# Mutating an antibody Fv against a Flammeovirga DjlA domain-containing protein

The target was the co-chaperone DjlA N-terminal domain-containing protein from Flammeovirga.

Target sequence, possibly a single domain: MIQDKRDFLQRMIRNLEKVMLKFTGLDLELHFEEMALTIDKYLVEVLKVNESDSEEEITLKMMDLSSKTDFKELELLTDVLIYKGKFTQDKKYLSAAYKILSEIEQKDLMTFSFVRQQKLTELQSLIQKQ

Starting Fv, numbered sequentially along each chain: VH: QVQLQQSGPRLVRPSQTLSLTCAISGDSVSSDLVIWSWIRQSPSRGLEWLGRTKYFIFWRNEYAVSVKSRITVNPDTSRNQFTLQLNSVTPEDTALYYCARSQLNTRKPHSYYWGQGTLVTVSS VL: QSALTQPASVSGSPGQSITISCTGTSSLIEKNNTITWYQQHPDKAPKVLLYYVSRRLSGVSSRFSGSKSGNTASLTISGLQAEDQADYHCSSRVEESGTVFGGGTKLTVL

The predicted pose of the binder on its target:
């Protein structure tokens, strides 16, 4: 049971990496609904996040995943929240993502990530934006 | 309320560069999932999509095949505007030029705004 | 010459329903849901009425509806009113080609 859940999580994370790369190349106007449905699949099946969840509930669910993943994997999973927040313009997803990435930044003493710093800066701006 | 204010020359000589500006109020040119487009309209060709820029993870531009070799669409975050540059114009480029904003959303209806249009004549 | 074909003109009397067609290839219409309809009054910019074949923008009357069947998308205006007299355009978004517009249809309200 525990091993089966970890095998599923690892397979989904590997697939997610491919999905995120694909998204950077897609025509947004043509594929927006497909991208949104794909993000919702990961949100529900991997993150176990529901539309009714508060920012605090989302953050707790991501913290649970942090015990089962490394920093790179967890950062990839927070990209699901970032996409969801952007697609819906709902700050709760963005705020939860910011908290998790900030935790990674503080704890990942062995790696400096320019990409993670850019995400943090962008997220802070989006959360502050009215 | 989002508003698009167009500016630029109304007469351009053949072989020169047509440059138009679309100033944005009520939104940021760097807003996510917003597509900033240029469309033109002429009696002979009707409505013609020219190209667009958008910010999603990074800036990405796309242009119509018919003008791809001559066109650039640039965002300008410091002035909160985006521009059209069309090189080597001919009288065939005479048209009414529009800028447009499209906002995608999964929870709300999409939203669309068009500028009022700028008639550009390409003539000797 | 547009890859999306619309009738040049359509007419109707107040209270009637009219339909404007937009016909293209399978890749433009049948297998493509990124179909948008525009209304354009004289000397005005186009205004989007419907996107994704049939979804109305906020504030667009339910008298405007959209559908597609095979290679033809259709805009239907029920309860025709004088202010509906305008040009109507369709468009489709195509991979690597961008947005393709139809030639436009002039609607006259008699």
């Amino acid at each position: 049971m525990i091993q089966d859940k970890r095998d599923f999580l690892q397979r989904m994370i590997r697939n997610l990496e491919k999905v995120m790369l694909k998204f950077t190349g897609l025509d947004l106007e043509l594929h927006f609904e497909e991208m949104a449905l794909t993000i919702d699949k990961y949100l529900v099946e991997v993150l176990k996040v529901n539309e009714s969840d508060s920012e605090e509930e989302i953050t707790l669910k991501m913290m649970d995943l942090s015990s089962k993943t490394d920093f790179k994997e967890l950062e990839l999973l927070t990209d699901v929240l970032i996409y969801k927040g952007k697609f819906t313009q709902d700050k709760k997803y963005l705020s939860a993502a910011y908290k998790i990435l900030s935790e990674i930044e503080q704890k990942d003493l062995m790696t400096f990530s320019f990409v993670r710093q850019q995400k943090l800066t962008e997220l802070q701006s989006l959360i502050q934006k009215q | 309320q989002v508003q698009l204010q167009q500016s630029g020359p109304r007469l351009v000589r053949p072989s020169q560069t047509l440059s138009l500006t679309c100033a944005i109020s009520g939104d940021s040119v760097s807003s996510d999932l917003v597509i900033w487009s240029w469309i033109r309209q002429s009696p002979s060709r009707g409505l013609e999509w020219l190209g667009r820029t958008k910010y999603f993870i990074f800036w990405r531009n796309e242009y119509a095949v018919s003008v791809k070799s001559r066109i650039t669409v640039n965002p300008d975050t410091s002035r909160n505007q985006f521009t059209l540059q069309l090189n080597s114009v001919t009288p065939e480029d005479t048209a009414l030029y529009y800028c447009a904003r499209s906002q995608l959303n999964t929870r709300k209806p999409h939203s669309y705004y068009w500028g009022q249009g700028t008639l550009v004549t390409v003539s000797s | 010459q547009s890859a999306l074909t619309q009738p040049a003109s359509v007419s109707g009397s107040p209270g009637q329903s009219i339909t404007i067609s937009c016909t293209g290839t399978s890749s433009l219409i049948e297998k493509n849901n990124t179909i948008t309809w525009y209304q354009q009054h004289p000397d005005k910019a186009p205004k989007v009425l419907l996107y994704y074949v049939s979804r109305r923008l906020s504030g667009v009357s339910s008298r405007f509806s959209g559908s597609k069947s095979g290679n033809t998308a259709s805009l239907t205006i029920s309860g025709l009113q004088a202010e509906d007299q305008a040009d109507y355009h369709c468009s489709s978004r195509v991979e690597e080609s961008g947005t393709v517009f139809g030639g436009g249809t002039k609607l006259t309200v008699l």

All structures and binding outcomes here were predicted by computation rather than measured.

1. Grafting light Y52->W, R93->G and E95->Y onto the starting design greatly loosened its predicted grip on the target. Originally, light Y52 in CDR-L2 lay against target E33. In CDR-L3, R93 formed salt bridges with target D27 and E29, E95 hydrogen-bonded to target H31, and both touched target L30. The variant could not be placed reliably. Glycine cannot pair with those acids, a plausible cost, but the two larger aromatics could also have been responsible.

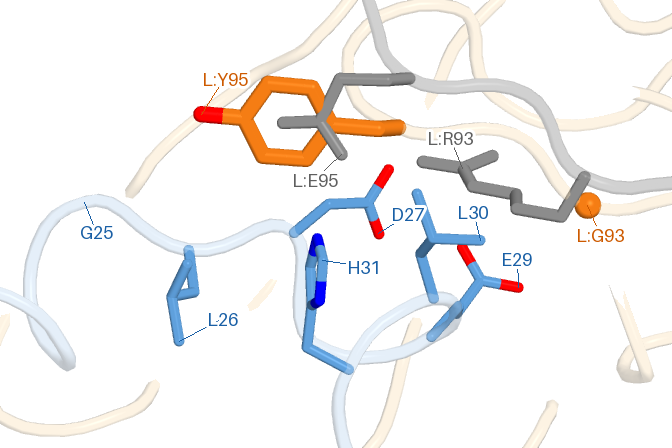
Light E95->Y and R93->G laid onto the earlier pose near target D27, E29, L30 and H31, with old side chains gray, new ones orange and target residues blue. Throughout, dashed lines are the polar contacts of just the one model drawn; the text follows the consensus of the predictions, so the two can differ.

2. Binding was modelled for heavy L33->G with light Y52->H and R93->Q, which together hurt it badly. Heavy L33 in CDR-H1 had nestled among target L28, F32, K86 and F87, a largely hydrophobic patch. No dependable complex emerged. Glycine would leave that patch uncovered, and glutamine at light 93 would lack the charge to complement target D27 and E29, though neither effect was isolated.

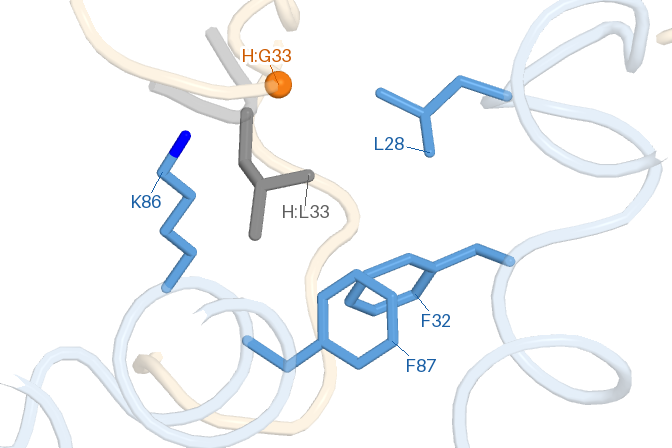
Heavy L33->G laid onto the earlier pose, beside target L28, F32, K86 and F87.

3. Judged against the starting design, heavy R107->N conferred essentially no change in predicted binding. This CDR-H3 arginine had made salt bridges with target E51 and D90 and leaned on target T88. Asparagine kept only the T88 contact, and heavy N105 lost its hydrogen bond to target Q89. The salt bridges may have been worth little overall, perhaps because the arginine also sat near the positive charge of target K92. The mutation was not kept.

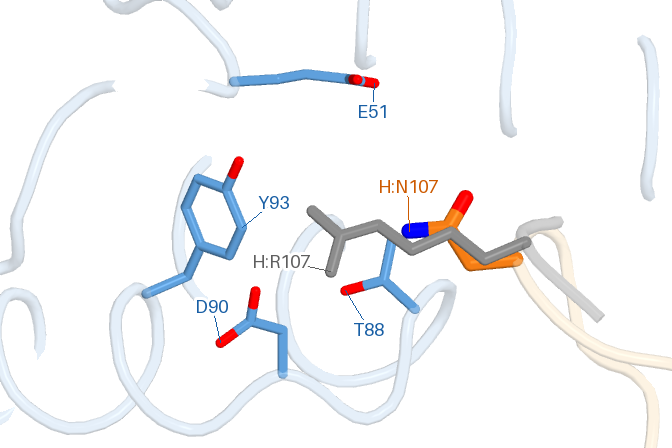
Heavy R107->N with target E51, T88, D90 and Y93.

4. The variant combining heavy F56->I and R107->L with light Y52->I saw its predicted affinity decrease sharply. Heavy F56 in CDR-H2 had rested against target M35, Y83 and F87, surroundings well suited to a broad aromatic ring. The new binding geometry was uncertain. Since heavy 107 had already tolerated losing its charge, the two lost aromatics were the likelier suspects, although leucine there might have carried its own cost.

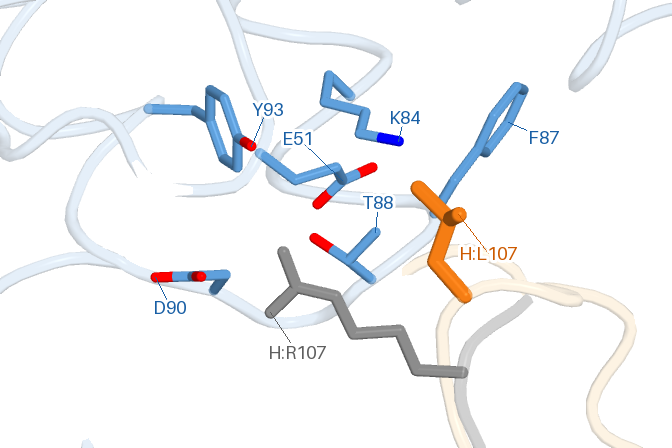
Heavy R107->L superimposed on the earlier pose, near target E51, T88 and D90.

5. The heavy N105->D variant was predicted to bind far less strongly than the starting design. N105, in CDR-H3, had hydrogen-bonded to target Q89. Aspartate has nearly the same shape, but carries a negative charge and cannot donate a side-chain hydrogen bond. Either difference could have mattered, and there was no trustworthy structure to tell them apart.

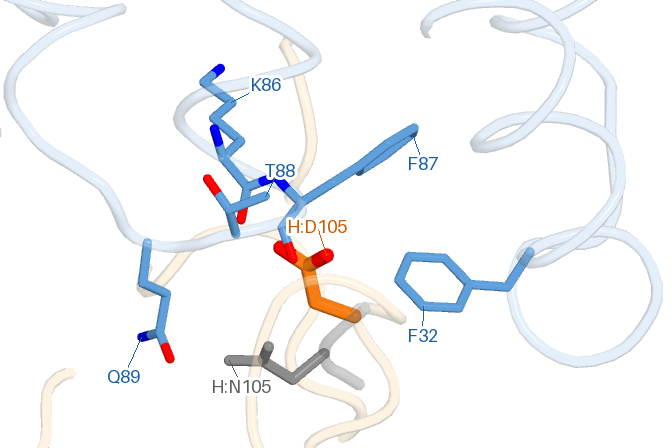
Heavy N105->D laid onto the earlier pose, with target F32, F87, T88 and Q89.

6. Introducing heavy I35->M with light Y52->W and E95->D severely weakened the modelled hold on the target. Heavy I35 had contacted target E29, light Y52 target E33, and light E95 target L30 and H31. The shorter aspartate might have fallen short of the histidine, but the variant's contacts could not be established. Tryptophan at light 52 had now appeared in two poor variants, both times alongside other mutations.

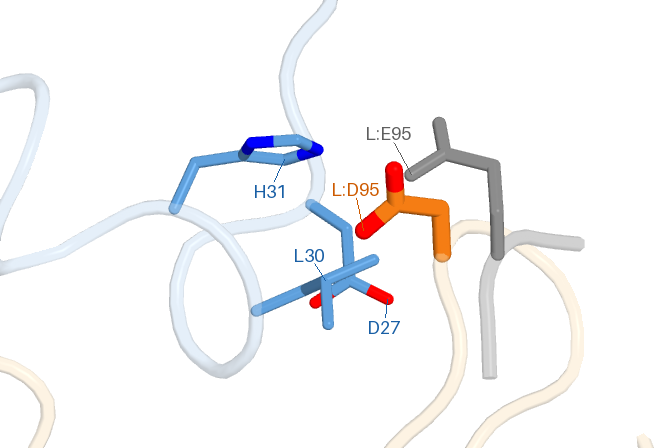
Light E95->D overlaid on the earlier pose, near target D27, L30 and H31.

7. Binding was computed for heavy L33->D alone, which harmed it greatly. The leucine had met target L28, F32, K86 and F87, whereas the aspartate variant found no convincing placement. Stripping water from a carboxylate beside hydrophobic side chains is expensive, and that probably outweighed any attraction to the target's lysine.

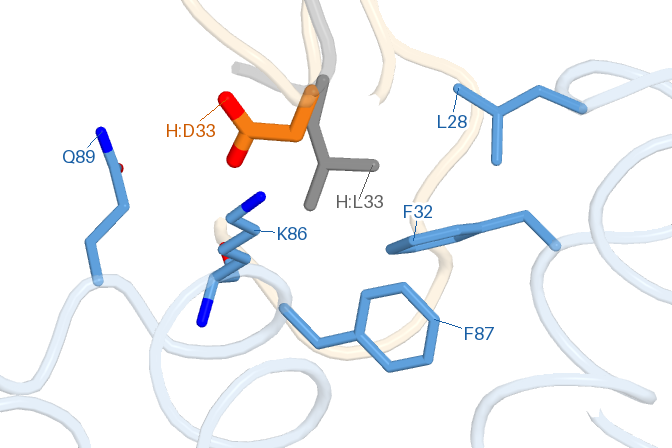
Heavy L33->D laid onto the earlier pose, among target L28, F32, K86 and F87.

8. Compared with the starting design, heavy Q103->L conferred much diminished predicted binding. This CDR-H3 glutamine had only grazed target Q89, and the variant gave no reliable complex, so the contacts did not explain such a large loss. An effect on the loop's shape was one possibility.

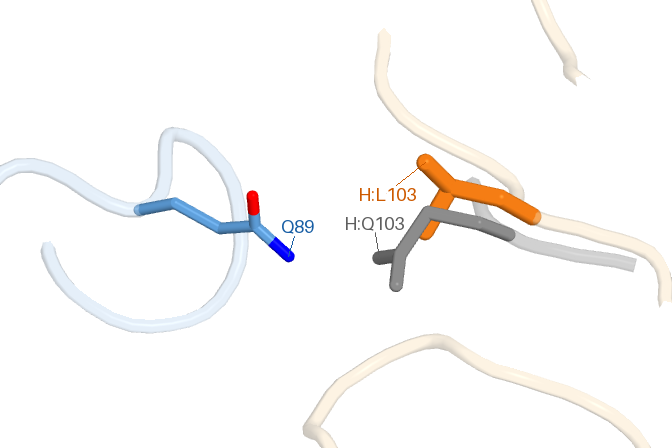
Heavy Q103->L beside target Q89.

9. The heavy L104->D variant's computed affinity fell steeply. L104 in CDR-H3 had covered target L28 and F32, sharing that surface with heavy L33. Although the new arrangement was unresolved, the result echoed variant 7 and suggested that this patch needed nonpolar cover from both loops.

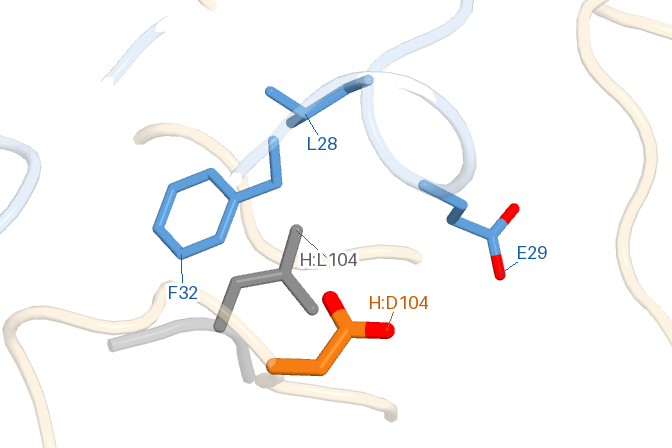
Heavy L104->D superimposed on the earlier pose, with target L28, E29 and F32.

10. The variant carrying heavy L104->F and R107->K with light R93->Y was expected to bind less strongly than the starting design. Its position on the target was uncertain. Phenylalanine kept heavy 104 hydrophobic but may have crowded target L28 and F32, while tyrosine removed the charge that light R93 had offered target D27 and E29. Lysine preserved the charge at heavy 107. Their separate effects could not be assigned.

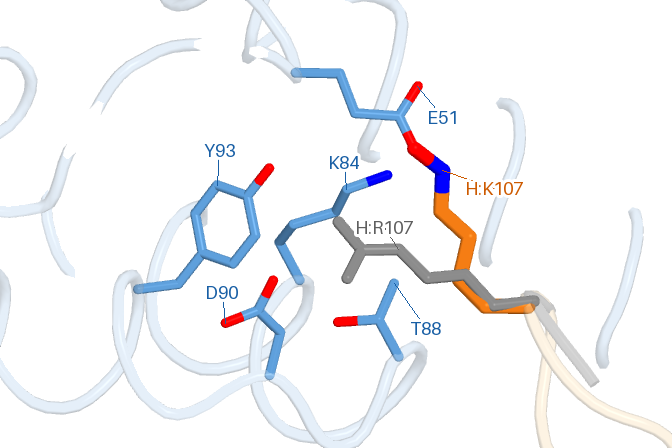
Heavy R107->K with target E51, K84, T88 and D90.

11. Putting heavy I35->N into the starting design loosened its predicted grip by a large margin. The CDR-H1 isoleucine had pressed against target E29, and no credible pose was found with asparagine. A polar residue might seem a better neighbour for glutamate, but the isoleucine may have been covering the nonpolar stem of that side chain or supporting the antibody's own loops.

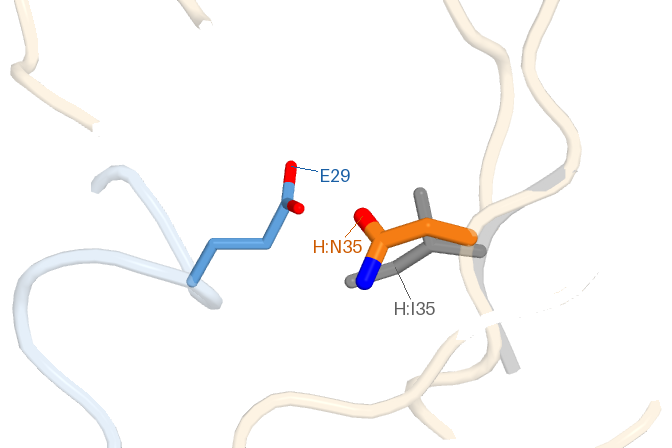
Heavy I35->N overlaid on the earlier pose, next to target E29.

12. Binding was evaluated for heavy R60->Q, which neither clearly helped nor hurt in the prediction. The CDR-H2 arginine had hydrogen-bonded to the backbone of target T24, whereas glutamine merely brushed that residue. The bond from heavy S31 to target K129 also disappeared. Both bonds therefore seemed dispensable, perhaps because water could replace them. The starting design remained the best design so far.

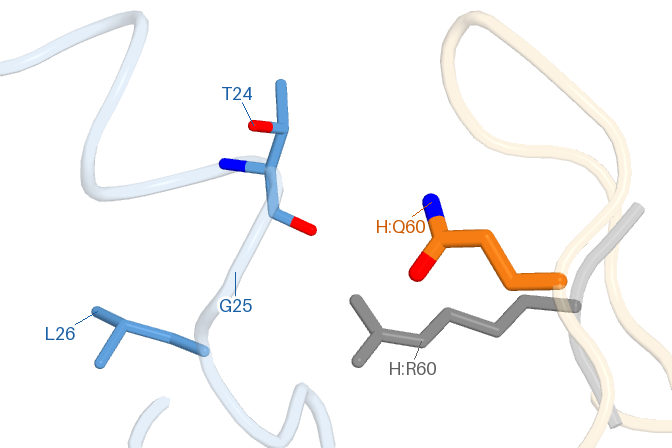
Heavy R60->Q beside target T24, G25 and L26.

13. Judged against the best design so far, light T34->Q conferred weaker predicted binding. The CDR-L1 threonine had sat against target L30, where a short side chain bearing a methyl group is a reasonable match. Longer, more polar glutamine may have fitted poorly, but the modelled complex was too uncertain to confirm that.

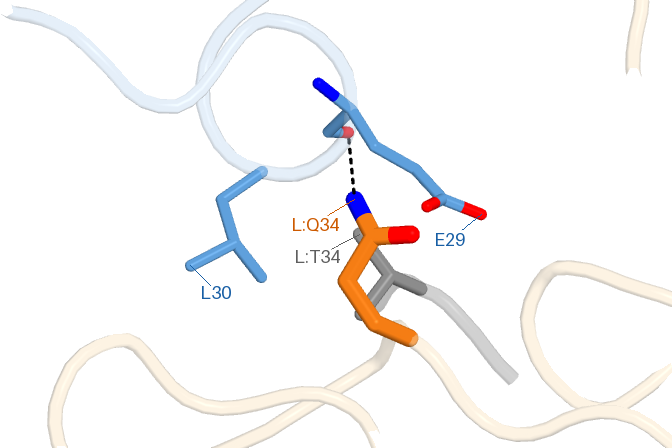
Light T34->Q with target E29 and L30.

14. The heavy L33->V variant's predicted affinity increased. Valine retained the contacts with target F32, K86 and F87 and gave up the one with target L28. Unlike glycine or aspartate, it still supplied a hydrophobic side chain, and its compact shape may have let the surfaces settle together more easily. The contacts alone did not account for the gain. This variant became the best design so far.

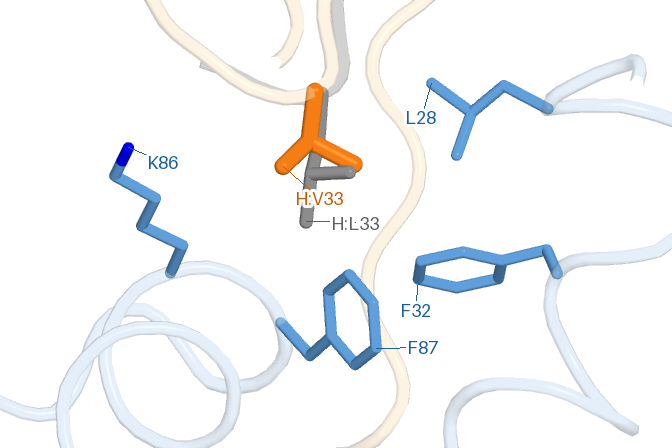
Heavy L33->V among target L28, F32, K86 and F87.

15. The heavy N105->S variant was predicted to bind about as strongly as the best design so far. With heavy V33 in place, the asparagine had only skimmed target F32, F87, T88 and Q89. Serine hydrogen-bonded to target Q89 and the backbone of target F87. Elsewhere, heavy D32 gained a hydrogen bond to target Y83, heavy S31 lost its bond to target K129, and packing shifted around heavy I35, F56 and I57. Gains and losses apparently balanced, and the mutation was not carried forward.

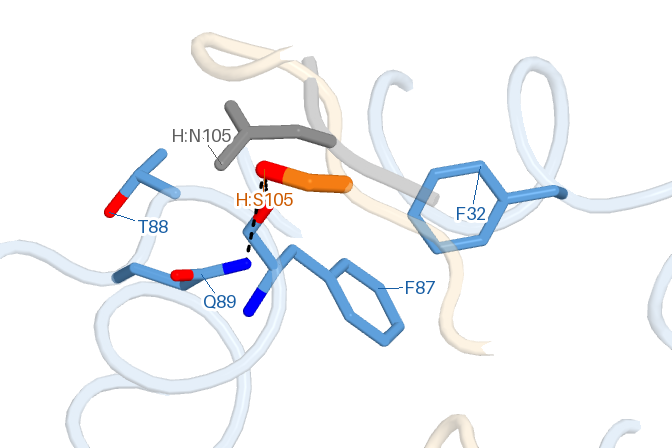
Heavy N105->S with target F32, F87, T88 and Q89.

16. Grafting heavy K54->Y, Q103->R and R107->K onto the best design so far improved its predicted grip. In CDR-H2, Y54 lay against target L28 as lysine had, now offering an uncharged ring to that hydrophobic residue. Heavy R103 turned a glancing contact with target Q89 into packing and a hydrogen bond. Heavy K107 kept the contact with target T88 and the salt bridge to target D90, but not the one to target E51. Nearby, heavy I35 shifted from target E29 to L28, heavy I57 reached target F23, and heavy R60 bonded to the backbone of target L26. No single mutation could be credited, and all three were kept.

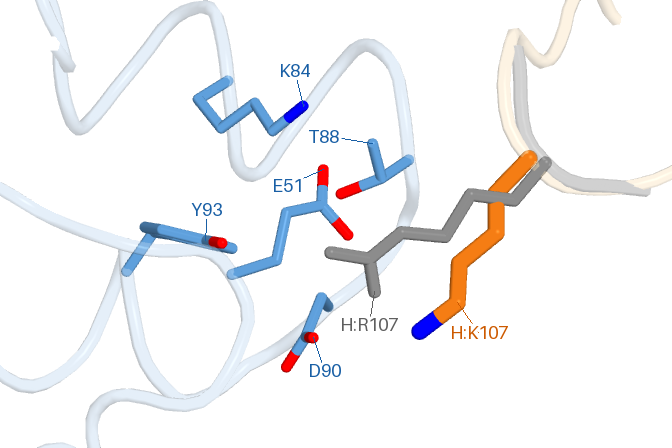
Heavy R107->K near target E51, K84, T88, D90 and Y93.

17. Binding was modelled for heavy N105->S on this updated design, where it helped. Asparagine had touched target T88 and hydrogen-bonded to target Q89, and serine kept just the hydrogen bond. Meanwhile, heavy L104 gained a backbone hydrogen bond to target Q89, and heavy Y54 bonded to the backbone of target L28. Heavy V33 traded target F32 for L28, and heavy T106 lost contact with target A36. The smaller side chain may have allowed a better seating of the loops. Since it had made little difference in variant 15, its benefit appeared to depend on the intervening mutations. It was kept.

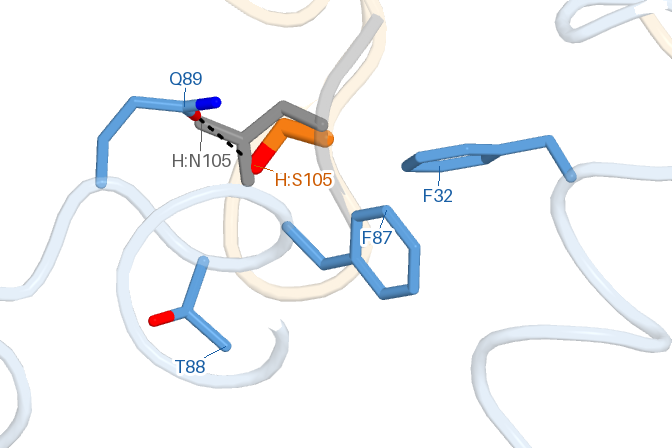
Heavy N105->S beside target F32, F87, T88 and Q89.

The best design overall was variant 17, carrying heavy L33->V, K54->Y, Q103->R, N105->S and R107->K with an unchanged light chain. It was predicted to bind far better than the starting design, and its interface was modelled with confidence.

Final sequence: VH: QVQLQQSGPRLVRPSQTLSLTCAISGDSVSSDVVIWSWIRQSPSRGLEWLGRTYYFIFWRNEYAVSVKSRITVNPDTSRNQFTLQLNSVTPEDTALYYCARSRLSTKKPHSYYWGQGTLVTVSS VL: QSALTQPASVSGSPGQSITISCTGTSSLIEKNNTITWYQQHPDKAPKVLLYYVSRRLSGVSSRFSGSKSGNTASLTISGLQAEDQADYHCSSRVEESGTVFGGGTKLTVL

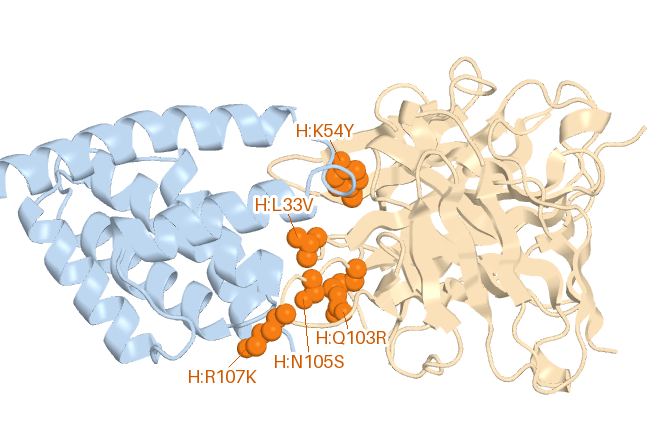
The whole final complex, with the target pale blue, the binder pale orange and side chains that differ from the start as orange spheres.

For this target, the predictions favored hydrophobic cover over the patch formed by L28, F32, M35, Y83 and F87. The heavy chain supplied it with compact V33, aliphatic I35 and L104, and aromatic Y54 and F56, while I57 and F58 extended the contact to target T24. Valine outperformed leucine at heavy 33, so fit seemed to matter more than bulk.

Along target F87 to D90, they favored polar CDR-H3 side chains: arginine at heavy 103, a small hydrogen-bonding serine at 105 once the other mutations were present, and T106 bonding to the target backbone. Heavy 107, like heavy 60 in CDR-H2, could lose its charge at little predicted cost. The target's acidic residues were met by arginines, with heavy R52 and light R93 pairing with target D27 and E29, and light R55 with target E33. Light T34 and E95 covered target L30, and light Y52 lay against target E33.

The clearest things to avoid, according to the predictions, were aspartate at heavy 33, 104 or 105, asparagine at heavy 35, leucine at heavy 103 and glutamine at light 34. Keeping heavy F56 and light Y52, R93 and E95 also looked prudent, although those residues were only ever replaced in combination with others.